# Designing a nanobody against a Moraxellaceae polyisoprenoid-binding protein

The target is a polyisoprenoid-binding protein from the bacterial family Moraxellaceae; the sequence shown may be a single domain of it. The binder is a nanobody, a single antibody domain that grips its target mainly through three loops, CDR1, CDR2 and CDR3. Residues are numbered sequentially along each chain as shown.

Target sequence: MLNLNGSKGALTVLSLVAVLATTSASAAPIDSAKSTVSATGKQLGVPVTGQFKKITGDVTFNPAQLAQSTAKVEIDVASYDMGMADYNKNVTGPEWFDAAKFPKASFVSTGIKAAGAGFTVTGKFTLKGRVQNVSFPVSVKTEGANQVFDGVLQVKRTAFGVGSGDWADTSVVADDVTIKFHIVAPAKK

Starting nanobody: QVQLVESGGGSVQAGGSLRLSCAASGNTSGLLVMGWFRQGPGKEREGVASILPVTGKTYYTDSVKGRFTISQDNAKNTIYLQMNSLKPEDTAMYFCAGVIFFISDFLDPDQYDYWGRGTQVTVSS

Backbone model:
């Protein structure tokens, strides 16, 4: 008697149920507790340094896919700390950061390119409601589960209106400000 | 650390003049603003005059304008207060003060970090 093996499964209905998985590039949130941003200016040639204590944002960094890599950093300007409460109050006041009116500074990358052993990052830096295009070198290292971004950027404070009135005189408080950063984010892609 | 030492106080008749001096010593690089403050009997300390040594810009409280002049000798790290047409209400302990950081109110004593011990000015009627 005939044994019919009924495996007539030749009907490969390729039901492409396209699961529209939105493959978003994984943004890695900045670890505020491990990240630092400092600014050093000079007054009468004497260096004066403060640090922003609250840094947020997202980094997507893949050295094999720089065109898809991005950085967005926000800084709470009221978190600026010079080690002296009265100095912190003055620098967050209207003649300087004007933190009451402009509570955030930000950087948004517009390009990341390989440059020797590191990278050149370009983007828009917003401070006190004014935007400047900036370009600066960044070194990137992996430390455990994290990517670490280190760099130095120079800005002109008067381009942002930081230090107005009597402090606009660049012979008293230098126009050049050195921003040094150490940004930590998870190394996930 | 900055030290400030005032001198030149004393007693004078109304209408008279005095000149106060304040010598700064120690680590005086970075003294950004210096000024004169006073405290009369039973009163709060108040700003009298201030100067930005690098630019020479000066500020005065209204009650002393035209009578008092702040000046400097940067080679000596010294500021002066020439007080003319003195009145009994100018009687006070006069203090020199300084700060190594930018400030927003040049006559506010709370914005100054370094203080001298003061010199007494007494104006008799």
């Amino acid at each position: 008697m005939l044994n019919l093996n009924g495996s007539k499964g030749a009907l490969t209905v390729l039901s492409l149920v396209a699961v529209l998985a939105t493959t978003s590039a994984s943004a890695a949130p900045i670890d505020s507790a491990k990240s630092t941003v400092s600014a050093t200016g000079k007054q009468l040639g004497v260096p004066v340094t403060g640090q922003f204590k609250k840094i947020t944002g997202d980094v997507t960094f893949n050295p094999a896919q720089l065109a898809q890599s991005t950085a967005k950093v926000e800084i709470d300007v009221a978190s600026y700390d010079m080690g002296m409460a009265d100095y912190n109050k003055n620098v967050t006041g209207p003649e300087w950061f004007d933190a009451a009116k402009f509570p955030k500074a930000s950087f948004v990358s517009t390009g990341i390119k390989a440059a020797g052993a590191g990278f050149t990052v370009t983007g828009k830096f917003t401070l006190k409601g004014r935007v400047q295009n900036v370009s600066f070198p960044v070194s990137v290292k992996t430390e455990g589960a994290n990517q670490v971004f280190d760099g130095v950027l120079q800005v002109k404070r008067t381009a942002f209106g930081v230090g107005s009135g009597d402090w606009a005189d660049t012979s008293v408080v230098a126009d050049d400000v050195t921003i040094k950063f150490h940004i930590v984010a998870p190394a996930k892609k | 650390q900055v030290q400030l030492v005032e001198s030149g106080g004393g007693s004078v008749q109304a209408g008279g003049s005095l000149r106060l001096s304040c010598a700064a010593s120690g680590n005086t690089s970075g003294l950004l603003v210096m000024g004169w403050f006073r405290q009369g009997p039973g009163k709060e300390r108040e700003g009298v005059a201030s100067i930005l040594p690098v630019t020479g810009k000066t500020y005065y409280t209204d009650s002393v304008k035209g009578r008092f002049t702040i000046s400097q000798d940067n080679a000596k790290n010294t500021i002066y207060l020439q007080m003319n047409s003195l009145k009994p209400e100018d009687t006070a302990m006069y203090f020199c003060a300084g700060v190594i950081f930018f400030i927003s109110d040049f006559l506010d004593p709370d914005q100054y970090d370094y203080w001298g011990r003061g010199t007494q000015v007494t104006v008799s009627s």

The site on the target combines helix residues (Y87, N90, V91, D166, W167), the strand residue Q43 and loop residues such as L44, M82 and W96. It is largely greasy and aromatic, with one prominent negative charge at D166.

In the starting design, CDR1 places L32 against target L44 and W167. In CDR2, L52 rests on W167, V54 on L44, K57 forms a salt bridge with D166, and Y59 hydrogen-bonds to D166. CDR3 contributes most: F101 sits against V48, M82 and Y87, F102 against V91, W96 and W167, and F106 against D166 and W167. The backbones of I100, F102 and I103 hydrogen-bond to Q43, N90 and W167 respectively, and D113 hydrogen-bonds to Y87.

Everything said here about structure and binding comes from computer prediction, not from laboratory measurement.

Each step below alters the template, meaning the best design so far. The first template is the starting nanobody.

## 1. T55I + F102K

This step changes two binder residues. T55, in CDR2, only grazes target D169 and V172. F102, in CDR3, lies against V91, W96 and W167, while its backbone hydrogen-bonds to N90.

The pair is predicted to bind much worse, so the template stays as it is. The model no longer places either new side chain reliably, so there are no new contacts to interpret. A plausible reason is that K102 brings a charge into a greasy, aromatic pocket, but T55I was not tested apart from it.

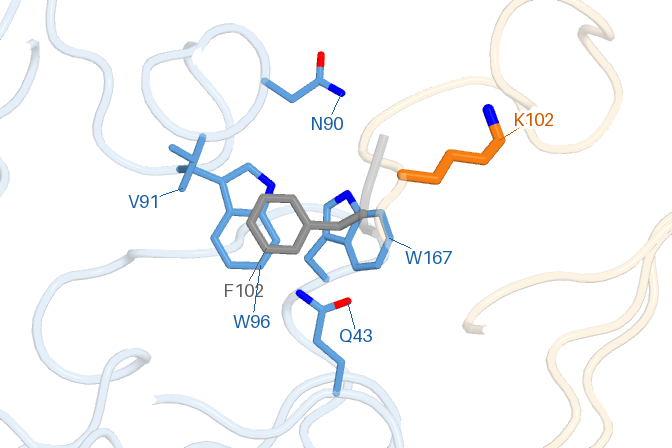
F102K in the binder (old side chain gray, new one orange), with target residues Q43, N90, V91, W96 and W167 in blue. In every panel, a dashed line is a polar contact in that particular model; some don't hold up in repeat predictions, and the text doesn't count them.

## 2. I100S

I100 is in CDR3. Its recorded role is a hydrogen bond from its backbone to target Q43. The change swaps a bulky greasy side chain for a small polar one.

Predicted binding is about the same, and the template is kept. S100 makes the same backbone hydrogen bond to Q43. The likely reason is that the contact here does not depend on the side chain.

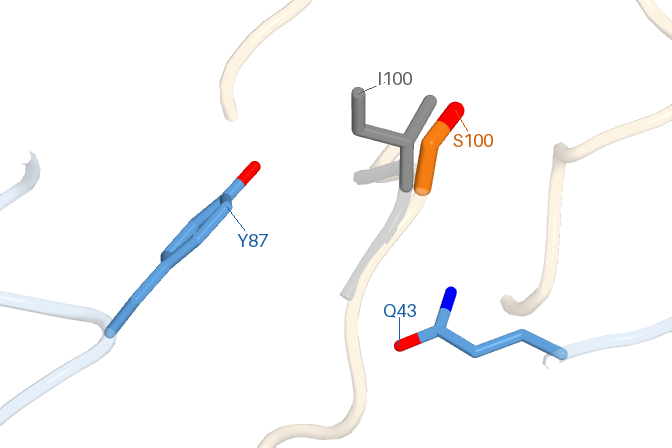
I100S in the binder, shown with target residues Q43 and Y87.

## 3. S29W + V54I

S29, in CDR1, barely reaches target V46. V54, in CDR2, sits against L44. The first change adds a large aromatic ring, and the second adds a little greasy bulk.

The double change is expected to hurt, and the template is unchanged. Yet W29 now rests on V46, and I54 still rests on L44. The contacts do not explain the loss, and nothing here separates the two changes.

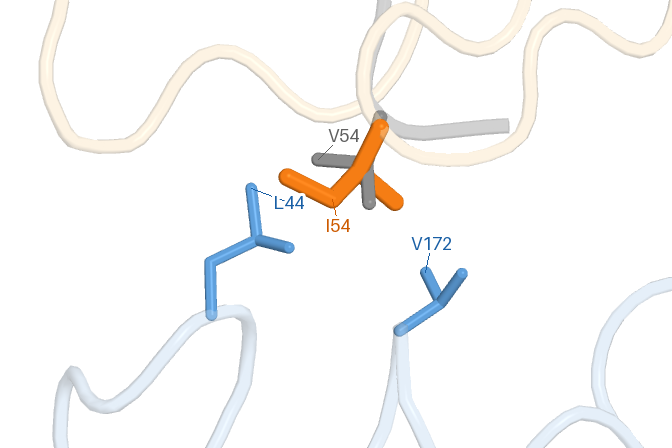
V54I in the binder, shown with target residues L44 and V172.

## 4. L31T + V54K + Y59K

L31, in CDR1, has only slight contact with target L44. V54 rests on L44, and Y59, also in CDR2, hydrogen-bonds to D166. Two of the three changes introduce lysine.

This combination is predicted to bind better and becomes the new template. K54 reaches across L44, S171 and V172, while K59 forms a salt bridge with D166. T31 still only grazes L44, and the unchanged S104 gains a hydrogen bond to N90. Placing more positive charge near D166 probably helps, though the three changes cannot be ranked against one another.

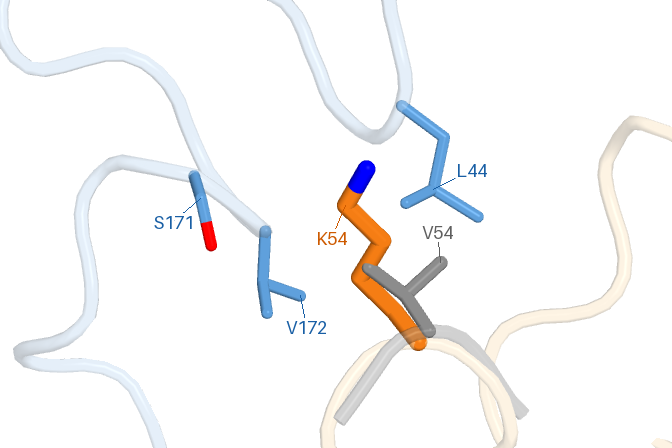
V54K in the binder, shown with target residues L44, S171 and V172.

## 5. L52Y + F102L

In the new template, L52 of CDR2 touches target W167 only lightly. F102 lies against W96 and W167 and keeps its backbone hydrogen bond to N90. One change enlarges a side chain and adds an aromatic ring; the other removes one.

Predicted binding is much weaker, and the template stands. Neither Y52 nor L102 settles into a dependable modelled position. Loss of the aromatic ring at 102 or extra bulk at 52 could be responsible, and this pair cannot say which.

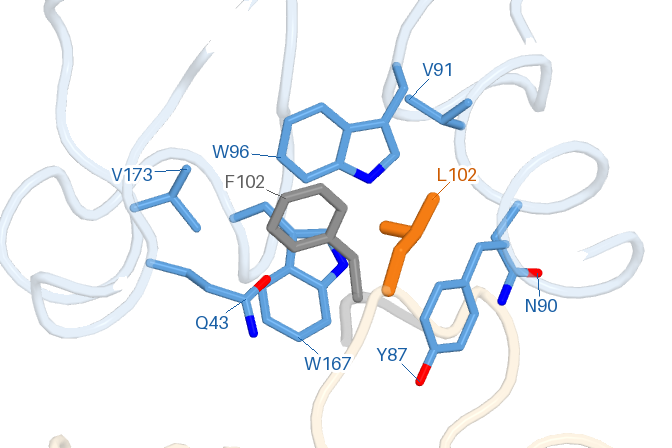
F102L in the binder, laid onto the template's pose, with target residues including Q43, N90, V91, W96 and W167.

## 6. G30Y

G30, in CDR1, has no side chain to offer and merely brushes target L44. Tyrosine gives this position a large aromatic group.

The computed result is no real difference, so G30 remains in the template. Y30 does find a surface, resting on V46, but that added contact brings no predicted benefit. The contacts alone do not show why.

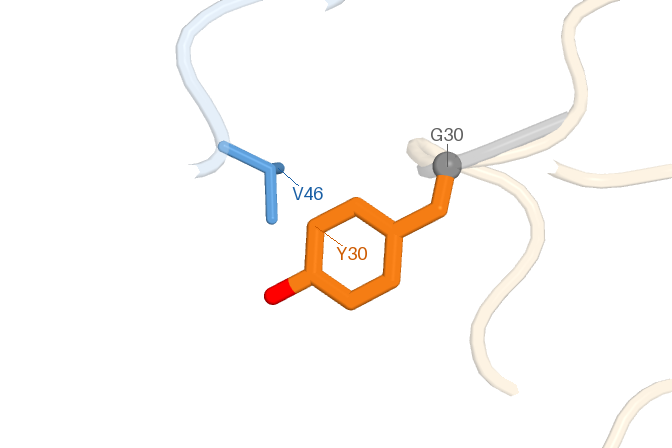
G30Y in the binder, shown with target residue V46.

## 7. I100N

This change returns to position 100 in CDR3, where the backbone of I100 hydrogen-bonds to target Q43. Asparagine is polar and somewhat larger than serine.

Predicted binding barely moves, and the template keeps I100. N100 preserves the backbone hydrogen bond to Q43. As with serine, the side chain's polarity seems to matter little here.

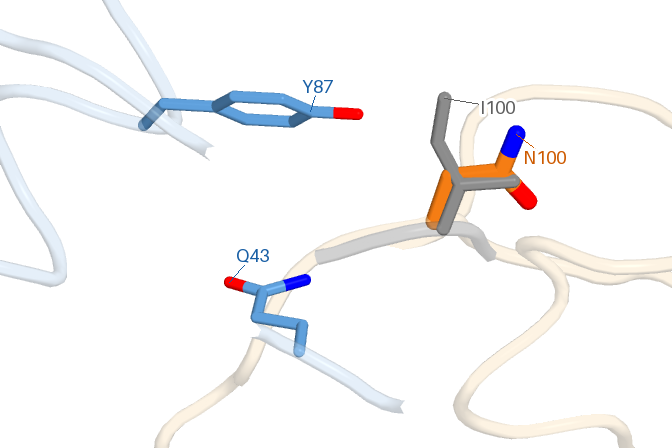
I100N in the binder, shown with target residues Q43 and Y87.

## 8. F102P

F102 sits in CDR3 against target W96 and W167, with its backbone hydrogen-bonded to N90. Proline is smaller, not aromatic, and stiffer.

The change is predicted to bind better, and P102 enters the template. It rests on Q43, W96 and W167 and retains the backbone hydrogen bond to N90. Nearby, F101 gains contact with N90 but loses V48, and S104 loses its hydrogen bond to N90. A compact, rigid residue may fit this spot well; since this is a single change, the predicted gain belongs to it.

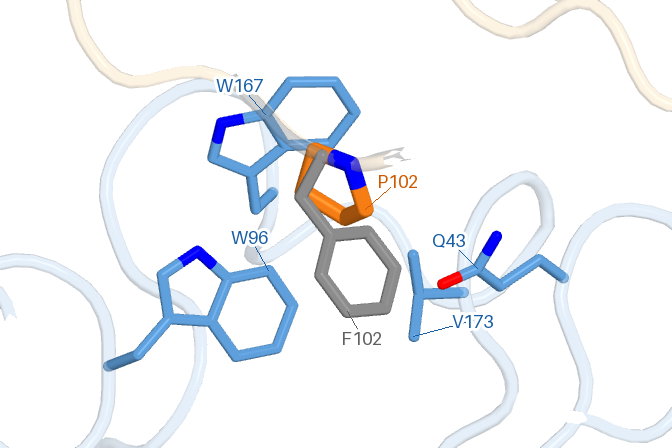
F102P in the binder, shown with target residues Q43, W96, W167 and V173.

## 9. S29G + S104A + D113N

S29, in CDR1, grazes target L44. S104, in CDR3, lightly touches N90 and E95. D113, also in CDR3, both packs against Y87 and hydrogen-bonds to it. The last change removes a negative charge while keeping a similar size.

The trio is predicted to bind worse, so none of it is carried forward. G29 still grazes L44 and A104 still grazes E95, but N113 has no lasting contact with the target. F101 picks up M84 and loses N90, while P102 gains Y87. The lost contact with Y87 may contribute, but the three changes are not separated.

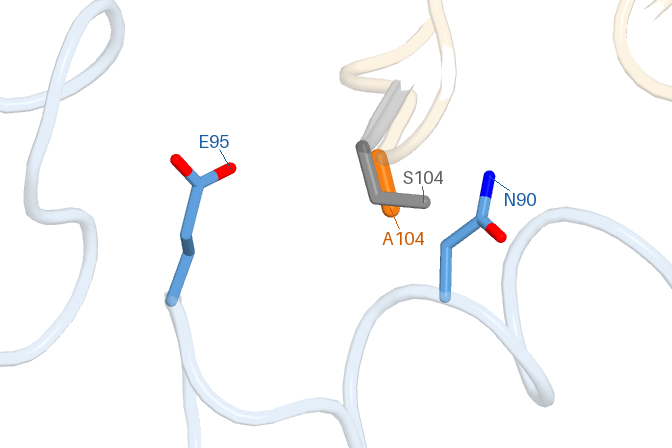
S104A in the binder, shown with target residues N90 and E95.

## 10. F101L

F101, in CDR3, lies against target M82, Y87 and N90. Leucine is still greasy, but it is smaller and has no aromatic ring.

This one change is expected to hurt badly, and F101 stays in the template. L101 reaches only Y87, losing M82 and N90. The smaller, non-aromatic side chain probably fills this patch poorly.

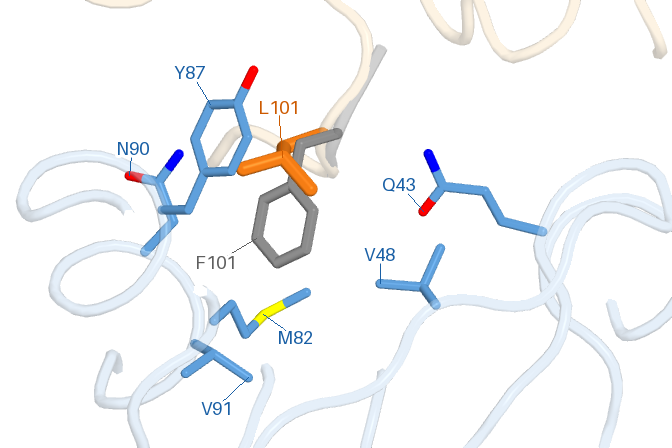
F101L in the binder, shown with target residues including M82, Y87 and N90.

## 11. I100V

In the current template, I100 packs on target Y87 as well as making its backbone hydrogen bond to Q43. Valine is the same kind of side chain, slightly shorter.

Predicted binding is much the same, and the template retains I100. V100 keeps the hydrogen bond to Q43 but gives up the packing on Y87. That packing therefore appears to add little.

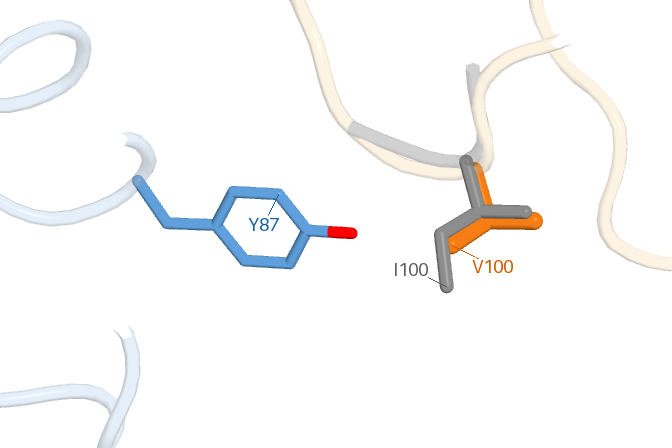
I100V in the binder, shown with target residue Y87.

## 12. K54A + D113E

K54, in CDR2, lies along target L44, S171 and V172. D113, in CDR3, packs on Y87 and hydrogen-bonds to it. Alanine removes most of the lysine side chain, while glutamate keeps the charge of D113 on a longer one.

The pair is predicted to bind far worse, and the template is untouched. A54 only skims L44 and V172, and E113 has slight contact with M84 in place of Y87. Both positions lose contact, which fits the result without dividing the blame.

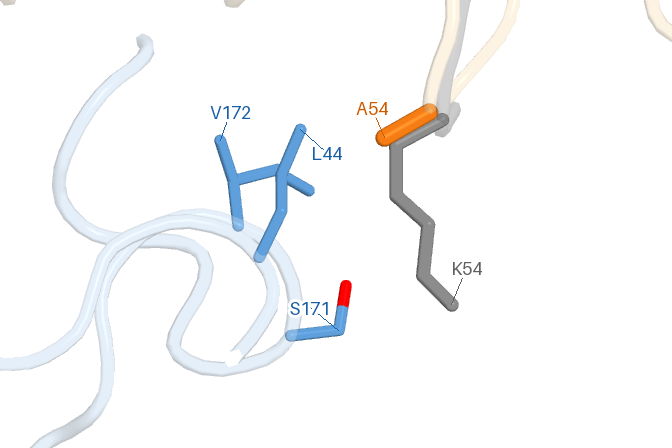
K54A in the binder, shown with target residues L44, S171 and V172.

## 13. L52K + P102M + F106M

L52, in CDR2, barely meets target D166. P102 rests on Q43, W96 and W167, with its backbone hydrogen-bonded to N90. F106, also in CDR3, packs on D166 and W167. The changes add a charge at 52 and flexible, greasy chains at 102 and 106.

Predicted binding drops sharply, and the template remains. None of the three new side chains has a trustworthy modelled position. Losing the aromatic ring at 106 may matter, but the combination leaves that open.

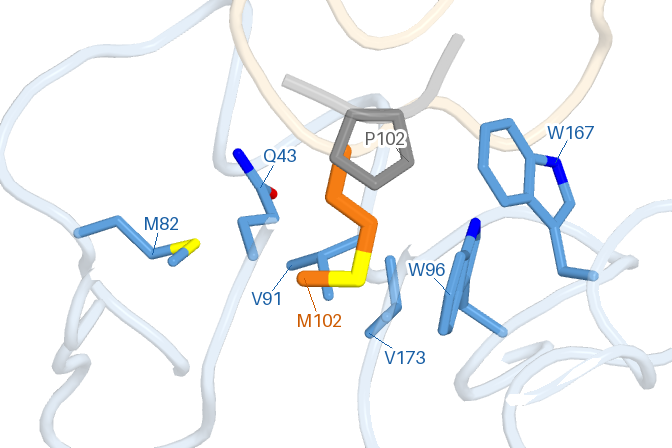
P102M in the binder, shown with target residues including Q43, W96 and W167.

## 14. T31I + L32A + D113E

T31 and L32 are neighbors in CDR1. T31 only grazes target L44, whereas L32 packs on Q43, L44 and W167. D113 again packs on Y87 and hydrogen-bonds to it.

The set is predicted to bind much worse, so the template does not change. I31 still only grazes L44, A32 keeps W167 alone, and E113 hardly meets Y87. Elsewhere, K59 loses its salt bridge with D166 and F101 loses N90. The small A32 probably covers less greasy surface, but its share of the damage is unknown.

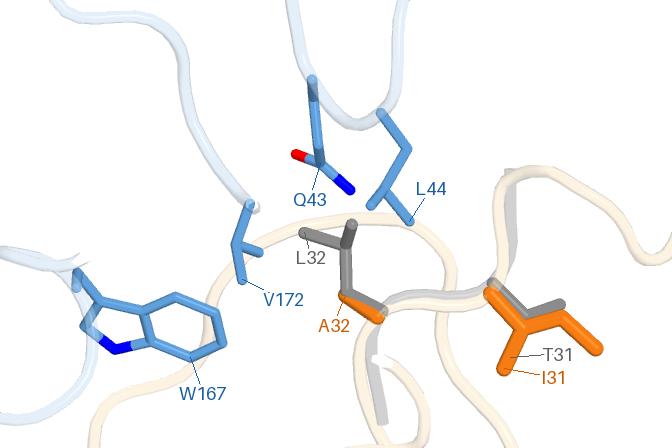
T31I and L32A in the binder, shown with target residues Q43, L44, W167 and V172.

## 15. L52M + I100V

L52 makes only glancing contact with target D166. I100 packs on Y87, and its backbone hydrogen-bonds to Q43. Methionine is greasy like leucine but longer and more flexible.

Together the changes are predicted to bind better, and both enter the template. M52 now rests on W167 and V172, while V100 keeps the backbone bond to Q43 and loses Y87. Because I100V alone made little difference in this same template, the gain more likely comes from M52's longer reach, though L52M was not tested alone.

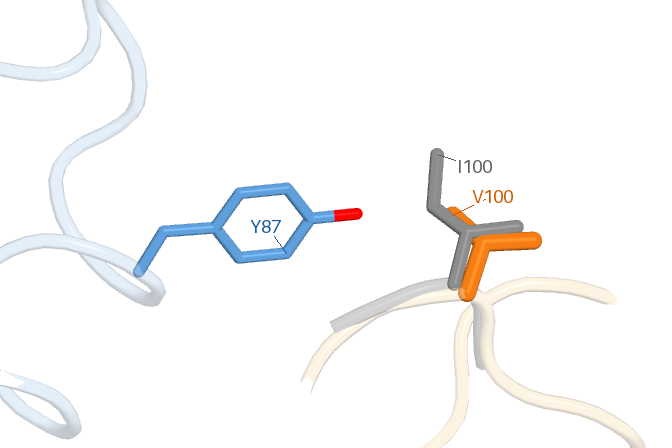
I100V in the binder, shown with target residue Y87.

## 16. K54A + V100S + P102F

K54 lies along target L44, S171 and V172. V100 offers its backbone hydrogen bond to Q43. P102 packs on Q43, W96 and W167, with its own backbone bond to N90. The last change restores the starting residue at 102.

The result is a large predicted loss, and the template holds. A54 merely skims L44 and V172, S100 keeps its bond to Q43, and F102 gains V91 but gives up Q43. The shortened side chain at 54 and the return to phenylalanine at 102 are both plausible causes.

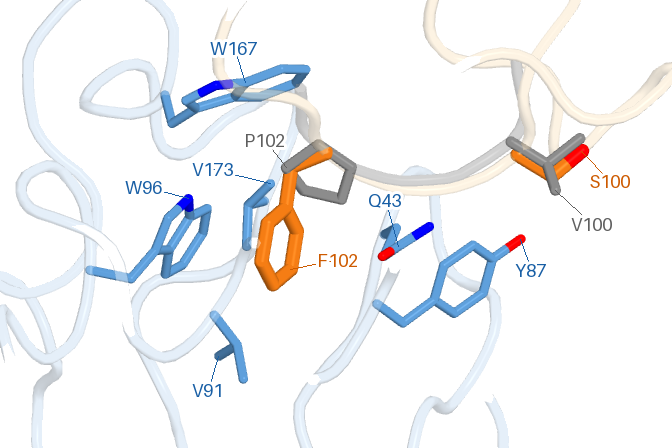
V100S and P102F in the binder, shown with target residues including Q43, V91, W96 and W167.

## 17. G30P + F101L + F106G

G30 brushes target L44. F101 packs on M82, Y87 and N90, and F106 on D166 and W167. Two of the changes strip aromatic rings from CDR3.

This set is predicted to bind far worse and is not kept. P30 gains packing on L44 and V46, and M52 gains D166. Against that, L101 loses N90, G106 has no steady contact, and K59 loses its salt bridge with D166. Losing the ring at 101 was harmful by itself, so it probably contributes here too.

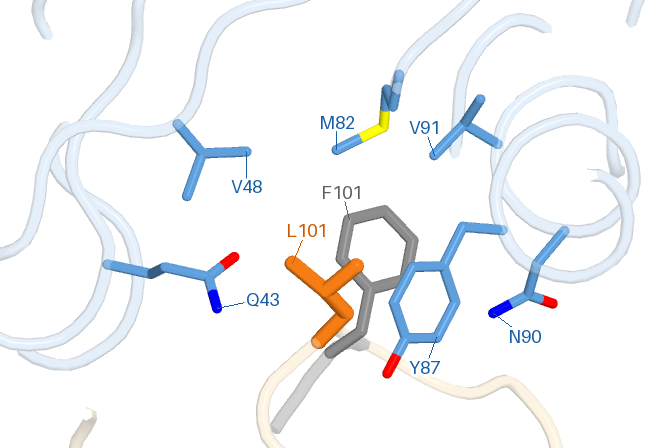
F101L in the binder, shown with target residues including M82, Y87 and N90.

## The resulting design

The best design is the template from step 15. It carries L31T, L52M, V54K, Y59K, I100V and F102P, and it is predicted to bind much better than the starting nanobody, with a confidently modelled interface.

Final nanobody: QVQLVESGGGSVQAGGSLRLSCAASGNTSGTLVMGWFRQGPGKEREGVASIMPKTGKTKYTDSVKGRFTISQDNAKNTIYLQMNSLKPEDTAMYFCAGVVFPISDFLDPDQYDYWGRGTQVTVSS

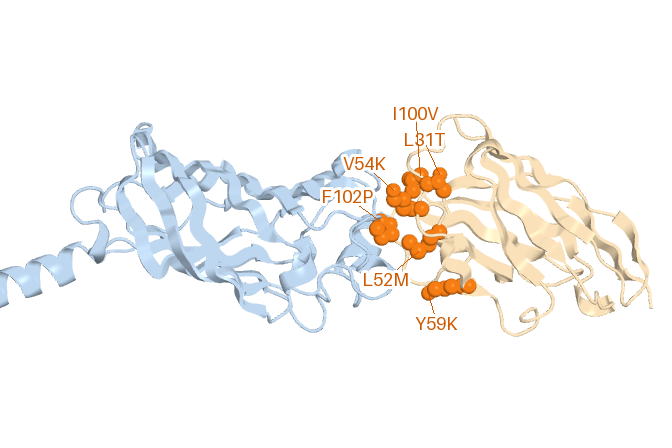
The whole final complex, with the target pale blue, the binder pale orange, and the side chains that differ from the start as orange spheres.

## What this target wants from a binder

The predictions favor a large aromatic side chain at binder position 101, against target M82, Y87 and N90. This is the clearest lesson, because leucine there was very harmful on its own. Phenylalanine at 106, against D166 and W167, also looks worth keeping, although its replacements were only tried alongside other changes.

At 102, beside Q43, W96 and W167, proline is favored over phenylalanine. Lysine, leucine and methionine all appeared in much weaker combinations, so they are poor first choices, not proven failures.

Around D166, positive charge is favored: K57 bonds to it throughout, and K59 joined in a successful combination. At 54, a long lysine that spans L44, S171 and V172 looks better than a short side chain; alanine appeared only in sharply weaker sets. At 52, methionine against W167 and V172 is the best supported choice, while tyrosine and lysine came with large losses in mixed sets.

Position 100 is forgiving. Its backbone bond to Q43 survives isoleucine, valine, serine and asparagine, so it is a reasonable place to adjust other properties. Position 30 gains nothing from tyrosine, a reminder that an extra contact need not improve predicted binding.

It is prudent to keep L32 against Q43, L44 and W167, and D113 against Y87. Every set that altered either one was predicted to bind worse, though neither was tested alone. Above all, the predictions advise against trimming the aromatic grip of CDR3 or removing the long side chain at 54.